# A minibinder against a VOC domain-containing protein

The target is a VOC domain-containing protein, and the binder is a helical miniprotein of 63 residues.

Target sequence: MRVPDSPIPRFHLAVPVDDLAAARHFYGEVLGLARGRSADTWVDWNLRGHQFVTHLVPDRPRAVHNPVDGHHVPVPHFGLILTIPEFHELADRLRAAGTEFVIEPYVRFAGQPGEQWTMFLLDPAGNALEFKAFADDGQVFAG

Starting binder: GFTYEDAKELSKEIWRAISDPNISKDELEKMIEYAFEQLEKYGLSSKSLIEYLEYVYDKYVAR

A model of the two together, with the target as the first chain:
């Protein structure tokens, strides 16, 4: 898919992973990202026009979230703001793939400004991802 | 009555139900219809919940 020119600068993010093959399956097959260049220790991904890189760090301890902190959002986390249909198509793919959810899809601020779907999940290396979808796209920066 | 918190919890139940191998399309349809009826009856406006119910209906009930 050709990415159109955007007035917003492209975002660049690199994260550590401990198994490039597992990361390739997750980002390429489960999330459906197009793969870019790669080397023995990293893979580039097209994250909806943003550059995303998985770097091999073989001895990285997995981050785990304490169940006592289950009400806390994992930090750092990254992801995309999607349309509502895109959000649910992704949530269904993630569920079908057996993804470990930190927070299963749910609506925050129902009936209020900033009403949104959100879900938090882990990649195979324990990196936290959040995907969101706002009821009103004009509310992305609302309080 | 039925509140936004109730609607949120019902949407979570629906999300889990669509992965349940024992759930029937008739059961899922009834959950969706109940949710639409409660939202309308109590005047609850939520594009997020309405679009989700439409999505589930279109994908898992109507097919």
């Amino acid at each position: 898919m050709r990415v159109p020119d955007s007035p917003i600068p492209r975002f660049h993010l690199a994260v550590p992973v401990d198994d490039l093959a597992a990361a390739r399956h997750f980002y390429g097959e489960v999330l459906g990202l197009a793969r870019g260049r790669s080397a023995d220790t990293w893979v580039d991904w097209n994250l909806r026009g943003h550059q995303f890189v998985t770097h091999l760090v073989p001895d990285r301890p997995r981050a785990v979230h304490n169940p006592v902190d289950g009400h806390h959002v994992p930090v750092p986390h990254f992801g995309l703001i999607l349309t509502i249909p895109e959000f649910h198509e992704l949530a269904d793919r993630l569920r079908a793939a057996g993804t470990e959810f930190v927070i299963e899809p749910y609506v925050r601020f129902a009936g209020q400004p900033g009403e949104q779907w959100t879900m938090f999940l882990l990649d195979p290396a324990g990196n936290a991802l959040e995907f969101k979808a706002f009821a009103d796209d004009g509310q992305v920066f609302a309080g | 009555g039925f509140t936004y918190e109730d609607a949120k919890e019902l949407s979570k139940e629906i999300w889990r139900a669509i992965s349940d191998p024992n759930i029937s399309k008739d059961e899922l349809e009834k959950m969706i219809e109940y949710a639409f009826e409660q939202l309308e009856k109590y005047g609850l406006s939520s594009k997020s919940l309405i679009e989700y119910l439409e999505y589930v209906y279109d994908k898992y009930v109507a097919r």

The binder meets the target mainly through its first and third helices. On helix 1, Tyr4 rests on the target's Ala110–Gly111 loop, Lys12 lies against Tyr106, and Arg16 forms a salt bridge with Glu104. Trp15 nestles among the target's Arg95, Phe101, Glu104 and Pro105.

Around the start of helix 3, binder Ser46 and Ser48 hydrogen-bond to target Glu115. Further along, binder Tyr52, Tyr55, Lys59 and Tyr60 line the target helix that carries His88, Asp92 and Arg95.

All structures and binding changes here are computed predictions, unconfirmed by measurement. Every edit is to the binder, and each mutant is compared with the parent sequence, meaning the best design up to that point.

## Lys8→Glu

Lys8→Glu versus the parent sequence: stronger predicted binding. On helix 1, the lysine only grazes target Tyr106 and Val107. The glutamate lies against Arg108 and Ala110 and hydrogen-bonds to the backbone of Phe109 and Ala110. A carboxylate can accept bonds from a loop's backbone NH groups, which probably outweighs the loss of binder Tyr55's bond to the target's His88 backbone. Glu8 is carried forward.

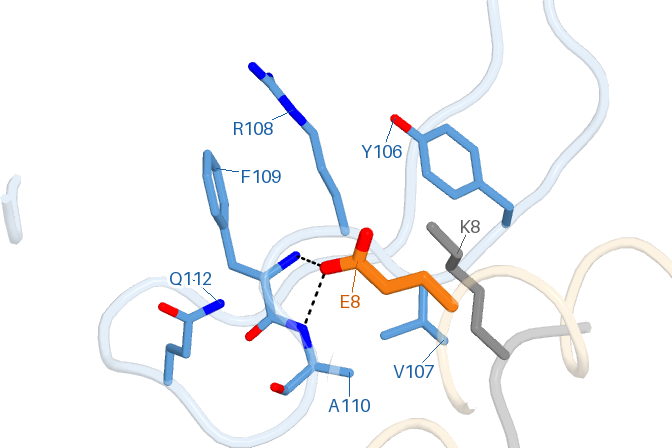
Lys8→Glu beside target residues Tyr106 to Ala110, with the old side chain gray, the new one orange and the target's residues blue. Throughout, dashed lines are the polar contacts of just the one model drawn; the text follows the consensus of the predictions, so the two can differ.

## Ser11→Thr

If you make Ser11→Thr, predicted binding goes down sharply. Ser11, on helix 1, hydrogen-bonds to the backbone of target Val107 and fits against Val107 and Trp117. Threonine keeps only a faint touch on Trp117. It still has a hydroxyl, so the likely problem is fitting its extra methyl into a tight space. Ser11 stays.

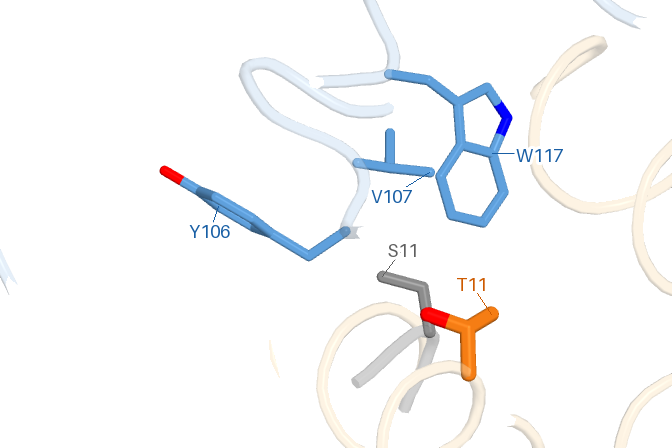
Ser11→Thr near target Tyr106, Val107 and Trp117.

## Leu49→Ala

What Leu49→Ala does is greatly reduce predicted binding, leaving no reliable placement on the target. Leu49, on helix 3, only brushes target Val107 and Glu115, so direct contacts explain little. The leucine may instead support the binder's own helix packing. It is retained.

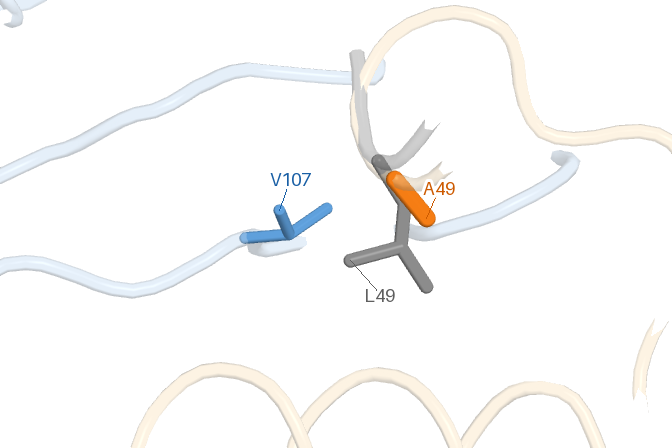
Leu49→Ala next to target Val107.

## Tyr52→Phe

Engineered into the parent sequence, Tyr52→Phe loosens modelled binding. Either ring sits against target His88 and Trp117 from helix 3. Elsewhere, binder Ser11 loses its hold on Val107 and Glu8 trades Arg108 for Val107, while Tyr55 regains its bond to His88. Removing the hydroxyl may subtly shift the binder's seating. Tyr52 is kept.

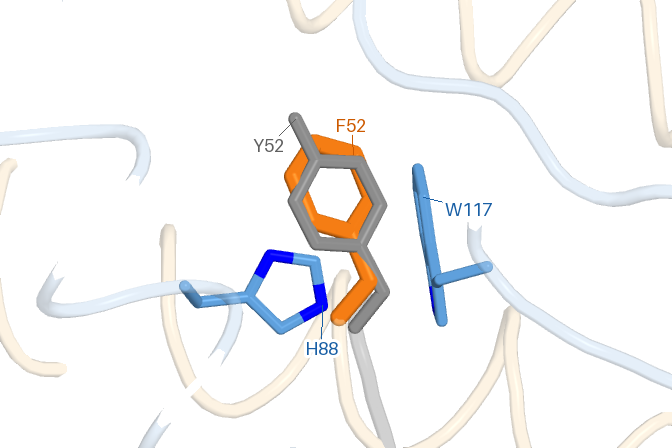
Tyr52→Phe with target His88 and Trp117.

## Tyr60→Phe

Tyr60→Phe versus the parent sequence: much weaker predicted binding, with no dependable bound arrangement. Late in helix 3, Tyr60 hydrogen-bonds to target Asp92 and Arg95. Phenylalanine keeps the ring but lacks the hydroxyl, which suggests that this charged patch needs a well-placed polar tip. Tyr60 remains.

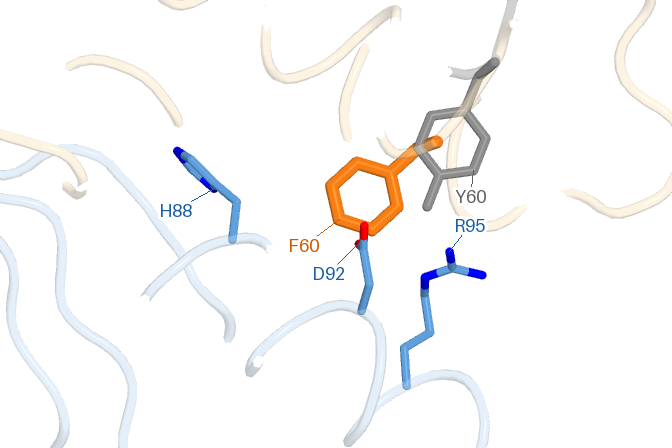
Tyr60→Phe laid onto the parent's pose, near target His88, Asp92 and Arg95.

## Ser19→Gly

If you make Ser19→Gly, predicted binding goes up substantially. Both residues, late in helix 1, only skim target Arg95. Around them, binder Trp15 gains a backbone hydrogen bond to Arg95, Tyr60 loses its bond to that arginine, and Glu8 picks up contact with Val107. Removing the side chain may let Arg95 settle against the binder's backbone. Gly19 joins Glu8 in the parent sequence.

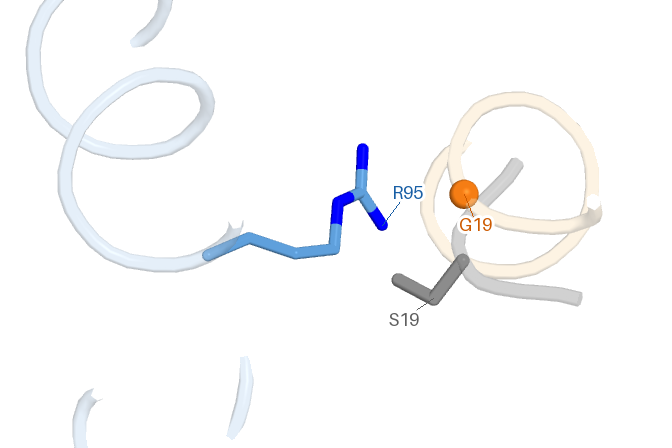
Ser19→Gly beside target Arg95.

## Glu8→Leu

What Glu8→Leu does is cut predicted binding severely. Leucine lies against target Tyr106 and Val107 but cannot make the glutamate's bonds to the Phe109 and Ala110 backbone. Binder Ser11 also loses its contacts, and gains at Leu49 and Tyr55 do not compensate. As with lysine, the missing ingredient appears to be a hydrogen-bond acceptor. Glu8 stays.

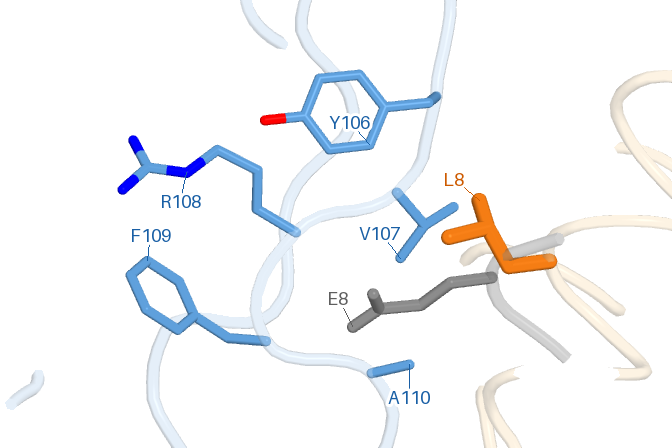
Glu8→Leu alongside target residues Tyr106 to Ala110.

## Tyr52→Asn

Engineered into the parent sequence, Tyr52→Asn greatly loosens predicted binding, and the complex has no trustworthy geometry. Asparagine is polar but too small to replace a ring against target His88 and Trp117. Beside the milder loss with phenylalanine, this suggests that the ring does most of the work and the hydroxyl adds to it. The tyrosine is retained.

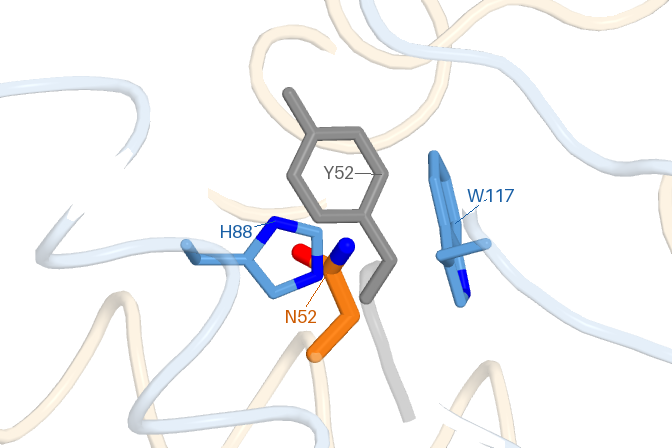
Tyr52→Asn near target His88 and Trp117.

## Ser48→Trp

Ser48→Trp versus the parent sequence: far weaker predicted binding, with the binder's position unresolved. Ser48 tucks against target Val107 and Glu115. Its hydroxyl bonds to Glu115, and its backbone to Glu115 and Trp117. Tryptophan removes the hydroxyl and is probably too bulky for so close an approach. Ser48 is kept.

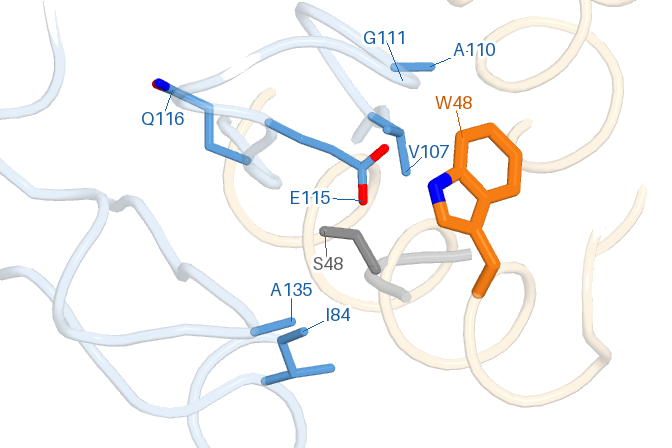
Ser48→Trp laid onto the parent's pose, among target residues including Val107, Glu115 and Gln116.

## Ser46→Ala

If you make Ser46→Ala, predicted binding drops steeply and no convincing complex emerges. From the loop before helix 3, Ser46 hydrogen-bonds to target Glu115, which alanine's methyl cannot do. Serines in such places often cap the following helix too, so the edit may cost both a contact and local stability. Ser46 remains.

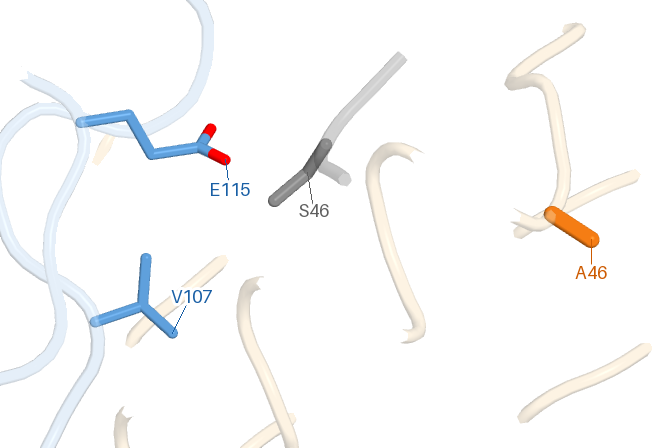
Ser46→Ala laid onto the parent's pose, with target Val107 and Glu115.

## Tyr4→Ser/Tyr55→Trp

What Tyr4→Ser/Tyr55→Trp does is reduce predicted binding heavily, leaving the docking uncertain. Serine removes the ring that covers target Ala110 and Gly111. Tryptophan replaces a tyrosine that lies along target Pro85, His88 and Glu89 and bonds to Asp92. This mutant alone cannot apportion the loss between the edits, and neither is carried forward.

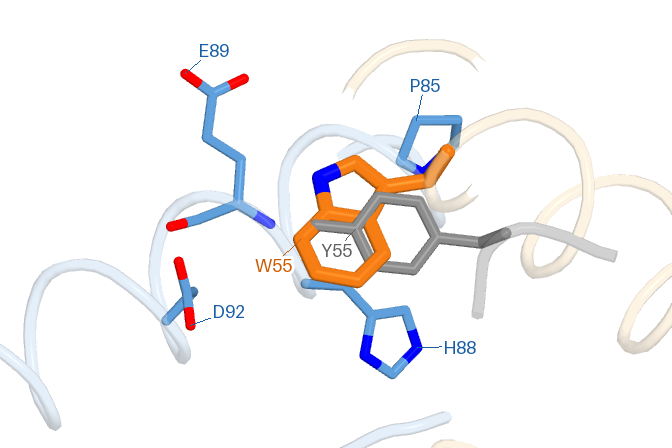
The Tyr55→Trp edit of the pair, near target Pro85, His88, Glu89 and Asp92.

## Lys47→Met

Engineered into the parent sequence, Lys47→Met loosens modelled binding considerably. Early in helix 3, Lys47 touches target Ala135 and bonds through its backbone to Glu115. Methionine merely grazes Glu115. Binder Ser48 shifts from Val107 toward Trp117 and Ala135, and Ile18 meets Arg95. A backbone bond needs no particular side chain, so its loss suggests repositioning, perhaps because a positive charge near Glu115 is gone. Lys47 stays.

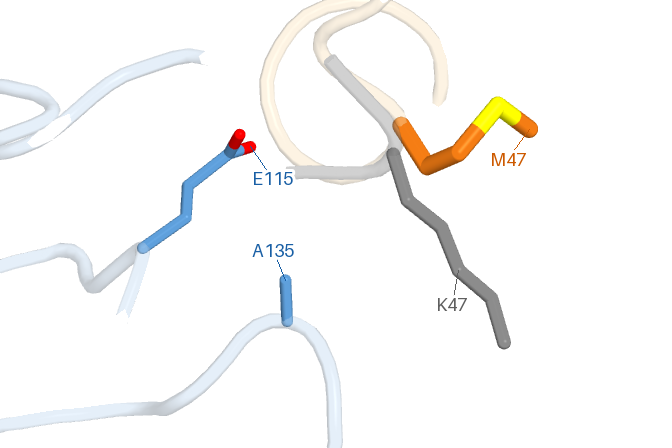
Lys47→Met beside target Glu115 and Ala135.

## Tyr4→Phe

Tyr4→Phe versus the parent sequence: weaker predicted binding. Phenylalanine covers target Ala110 and Gly111 as tyrosine does, and the only contact lost is between binder Glu8 and target Val107. The contacts do not clearly explain the preference for the hydroxyl. Tyr4 is retained.

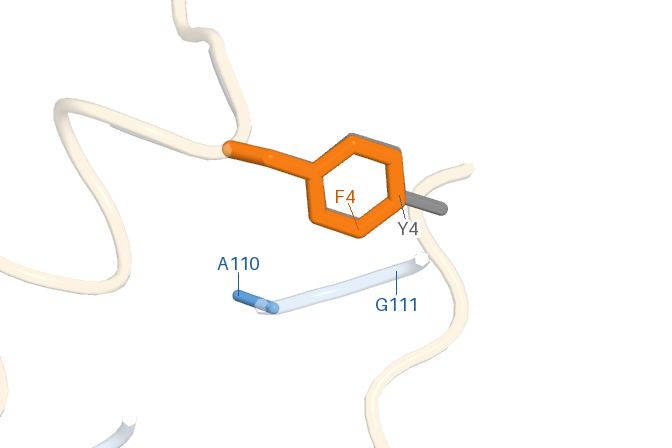
Tyr4→Phe against target Ala110 and Gly111.

## Leu39→Ala/Ser48→Gly

If you make Leu39→Ala/Ser48→Gly, predicted binding goes far down, and the binder cannot be placed with confidence. Leu39, on helix 2, has no lasting target contact, but shrinking it could weaken the fold. Glycine at 48 removes the hydroxyl that bonds to target Glu115 and makes the helix more flexible. Either edit could be responsible, and both are dropped.

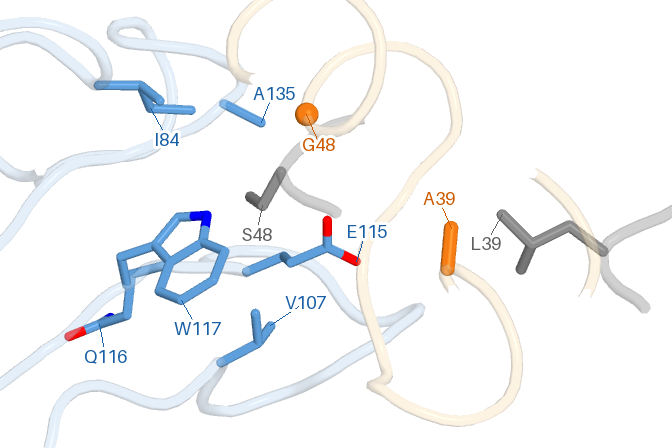
Ser48→Gly and Leu39→Ala, with target residues including Val107, Glu115 and Trp117.

## Trp15→Val

What Trp15→Val does is reduce predicted binding drastically. Trp15 spreads over target Arg95, Phe101, Glu104 and Pro105, and its backbone bonds to Arg95. Valine gives all this up and touches Trp117 instead, while binder Tyr55 regains its His88 bond. A small hydrophobic side chain apparently cannot fill a site that suits a broad, flat ring. Trp15 is kept.

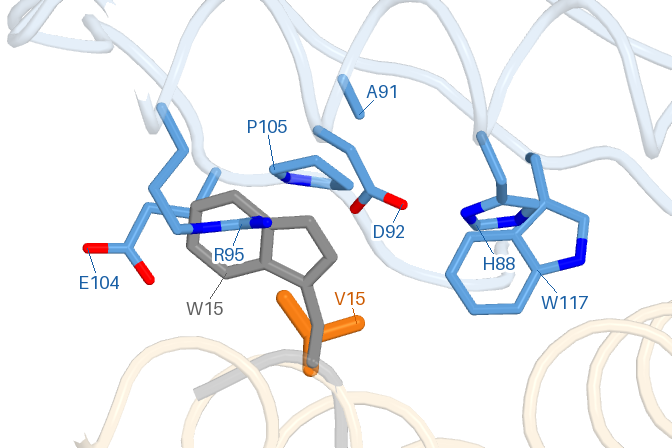
Trp15→Val among target residues including Arg95, Glu104, Pro105 and Trp117.

## Ser11→Asn

Engineered into the parent sequence, Ser11→Asn greatly loosens predicted binding. Like threonine, asparagine loses the bond to target Val107 and hardly reaches Trp117. Binder Glu8 also leaves the Phe109–Ala110 backbone for Tyr106 and the Val107 backbone. Both replacements are polar and larger than serine, which points to size as the constraint. Ser11 remains.

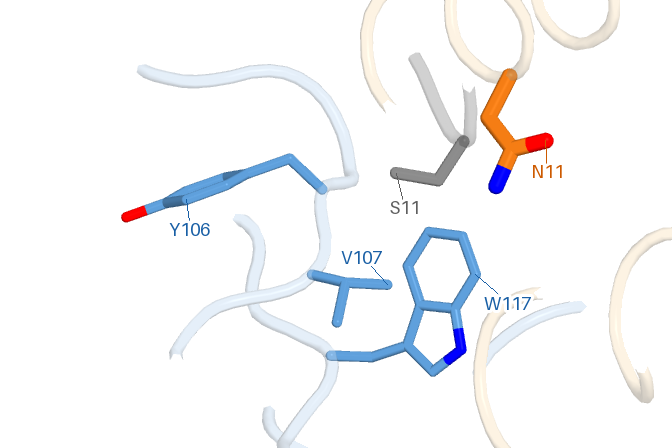
Ser11→Asn near target Tyr106, Val107 and Trp117.

## Trp15→Gln/Tyr60→Arg

Trp15→Gln/Tyr60→Arg versus the parent sequence: much weaker predicted binding. Gln15 hydrogen-bonds to target Arg95 and the Pro105 backbone but gives up Phe101 and Glu104. Arg60 finds no steady partner, although its charge might seem to suit target Asp92. Binder Glu8 loses its loop bonds too. Both positions have already proved sensitive on their own, so both edits may contribute, and neither is kept.

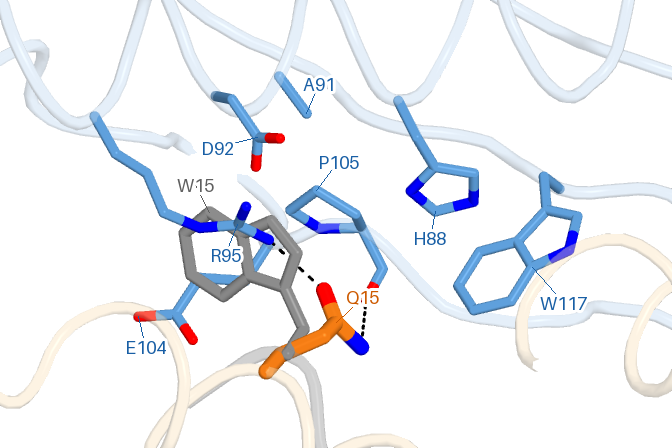
The Trp15→Gln edit of the pair, with target residues including Arg95, Glu104 and Pro105.

## Ile18→Thr/Tyr55→Trp

If you make Ile18→Thr/Tyr55→Trp, predicted binding goes up. On helix 1, Ile18 only brushes target Arg95, whereas threonine hydrogen-bonds to it. Trp55 keeps the tyrosine's contacts with target Pro85, His88 and Glu89 but loses the bond to Asp92. The new polar contact or the larger ring could help, and their shares cannot be separated. Both edits are carried forward.

Since Trp55 is tolerated here, Tyr4→Ser becomes the likelier cause of the earlier pair's loss, though the backgrounds differ.

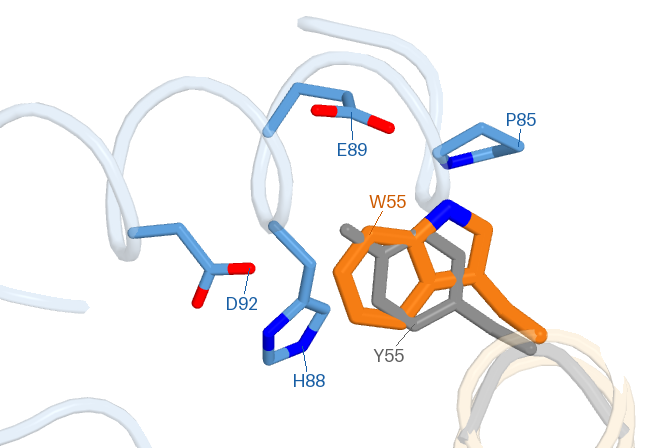
The Tyr55→Trp edit of the pair, beside target Pro85, His88, Glu89 and Asp92.

## Thr18→Leu

What Thr18→Leu does is reduce predicted binding sharply, leaving no well-defined complex. Leucine cannot hydrogen-bond to target Arg95 as threonine does. The earlier isoleucine lacks that bond too, yet still docks with Tyr55 present, so leucine's shape or its pairing with Trp55 may also matter. Thr18 stays.

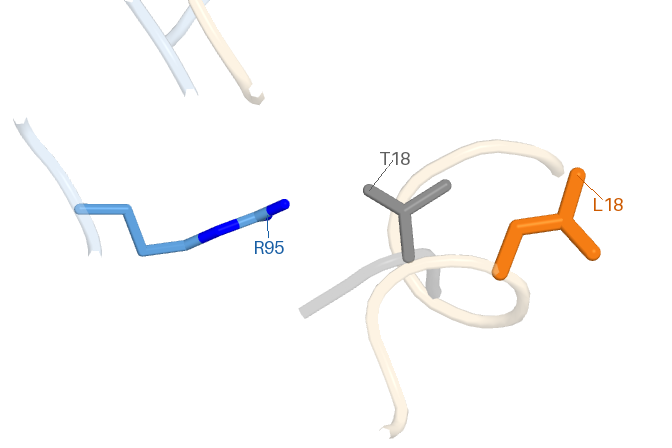
Thr18→Leu laid onto the parent's pose, next to target Arg95.

## The resulting design

The best design overall carries Lys8→Glu/Ile18→Thr/Ser19→Gly/Tyr55→Trp. It is predicted to bind far more strongly than the starting binder, and its interface is modelled with confidence.

Final binder: GFTYEDAEELSKEIWRATGDPNISKDELEKMIEYAFEQLEKYGLSSKSLIEYLEWVYDKYVAR

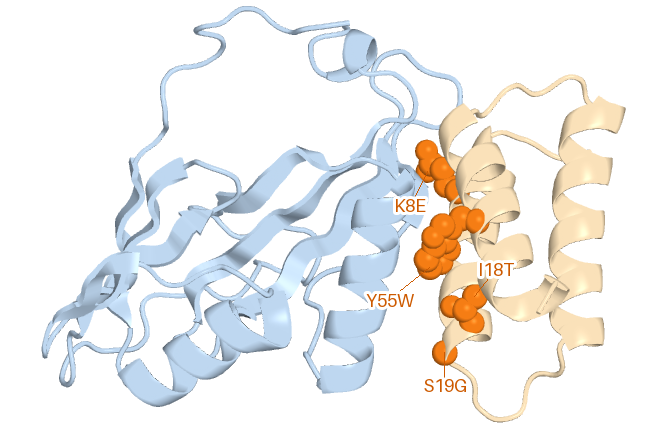
The whole final complex, with the target pale blue, the binder pale orange and the side chains that differ from the start as orange spheres.

## What this target wants from a binder

Along helix 1, the predictions favor tyrosine at 4 over the target's Ala110–Gly111 loop, and glutamate at 8 to accept hydrogen bonds from the Phe109–Ala110 backbone. Position 11 does best as serine, small enough to approach target Val107. Around target Arg95, they favor tryptophan's broad ring at 15 and glycine at 19, with threonine at 18 as a hydrogen-bonding partner.

At target Glu115, they favor binder Ser46, Lys47 and Ser48, which bond through hydroxyls and backbone, with Leu49 as likely structural support. The rest of helix 3 does best with tyrosine at 52 against target His88 and Trp117, and tyrosine at 60 bonding to Asp92. Position 55 takes a large aromatic, with tryptophan favored in company with Thr18. Binder Arg16 and Lys59 form salt bridges to the target's acidic residues but are not varied here.

The predictions argue against enlarging the serines at 11 and 48, shrinking the side chains at 15, 49 and 52, or stripping the hydroxyl from positions 4, 46, 52 and 60. They also disfavor hydrophobic replacements for Glu8, Thr18 and Lys47, where polar contacts appear to help seat the binder.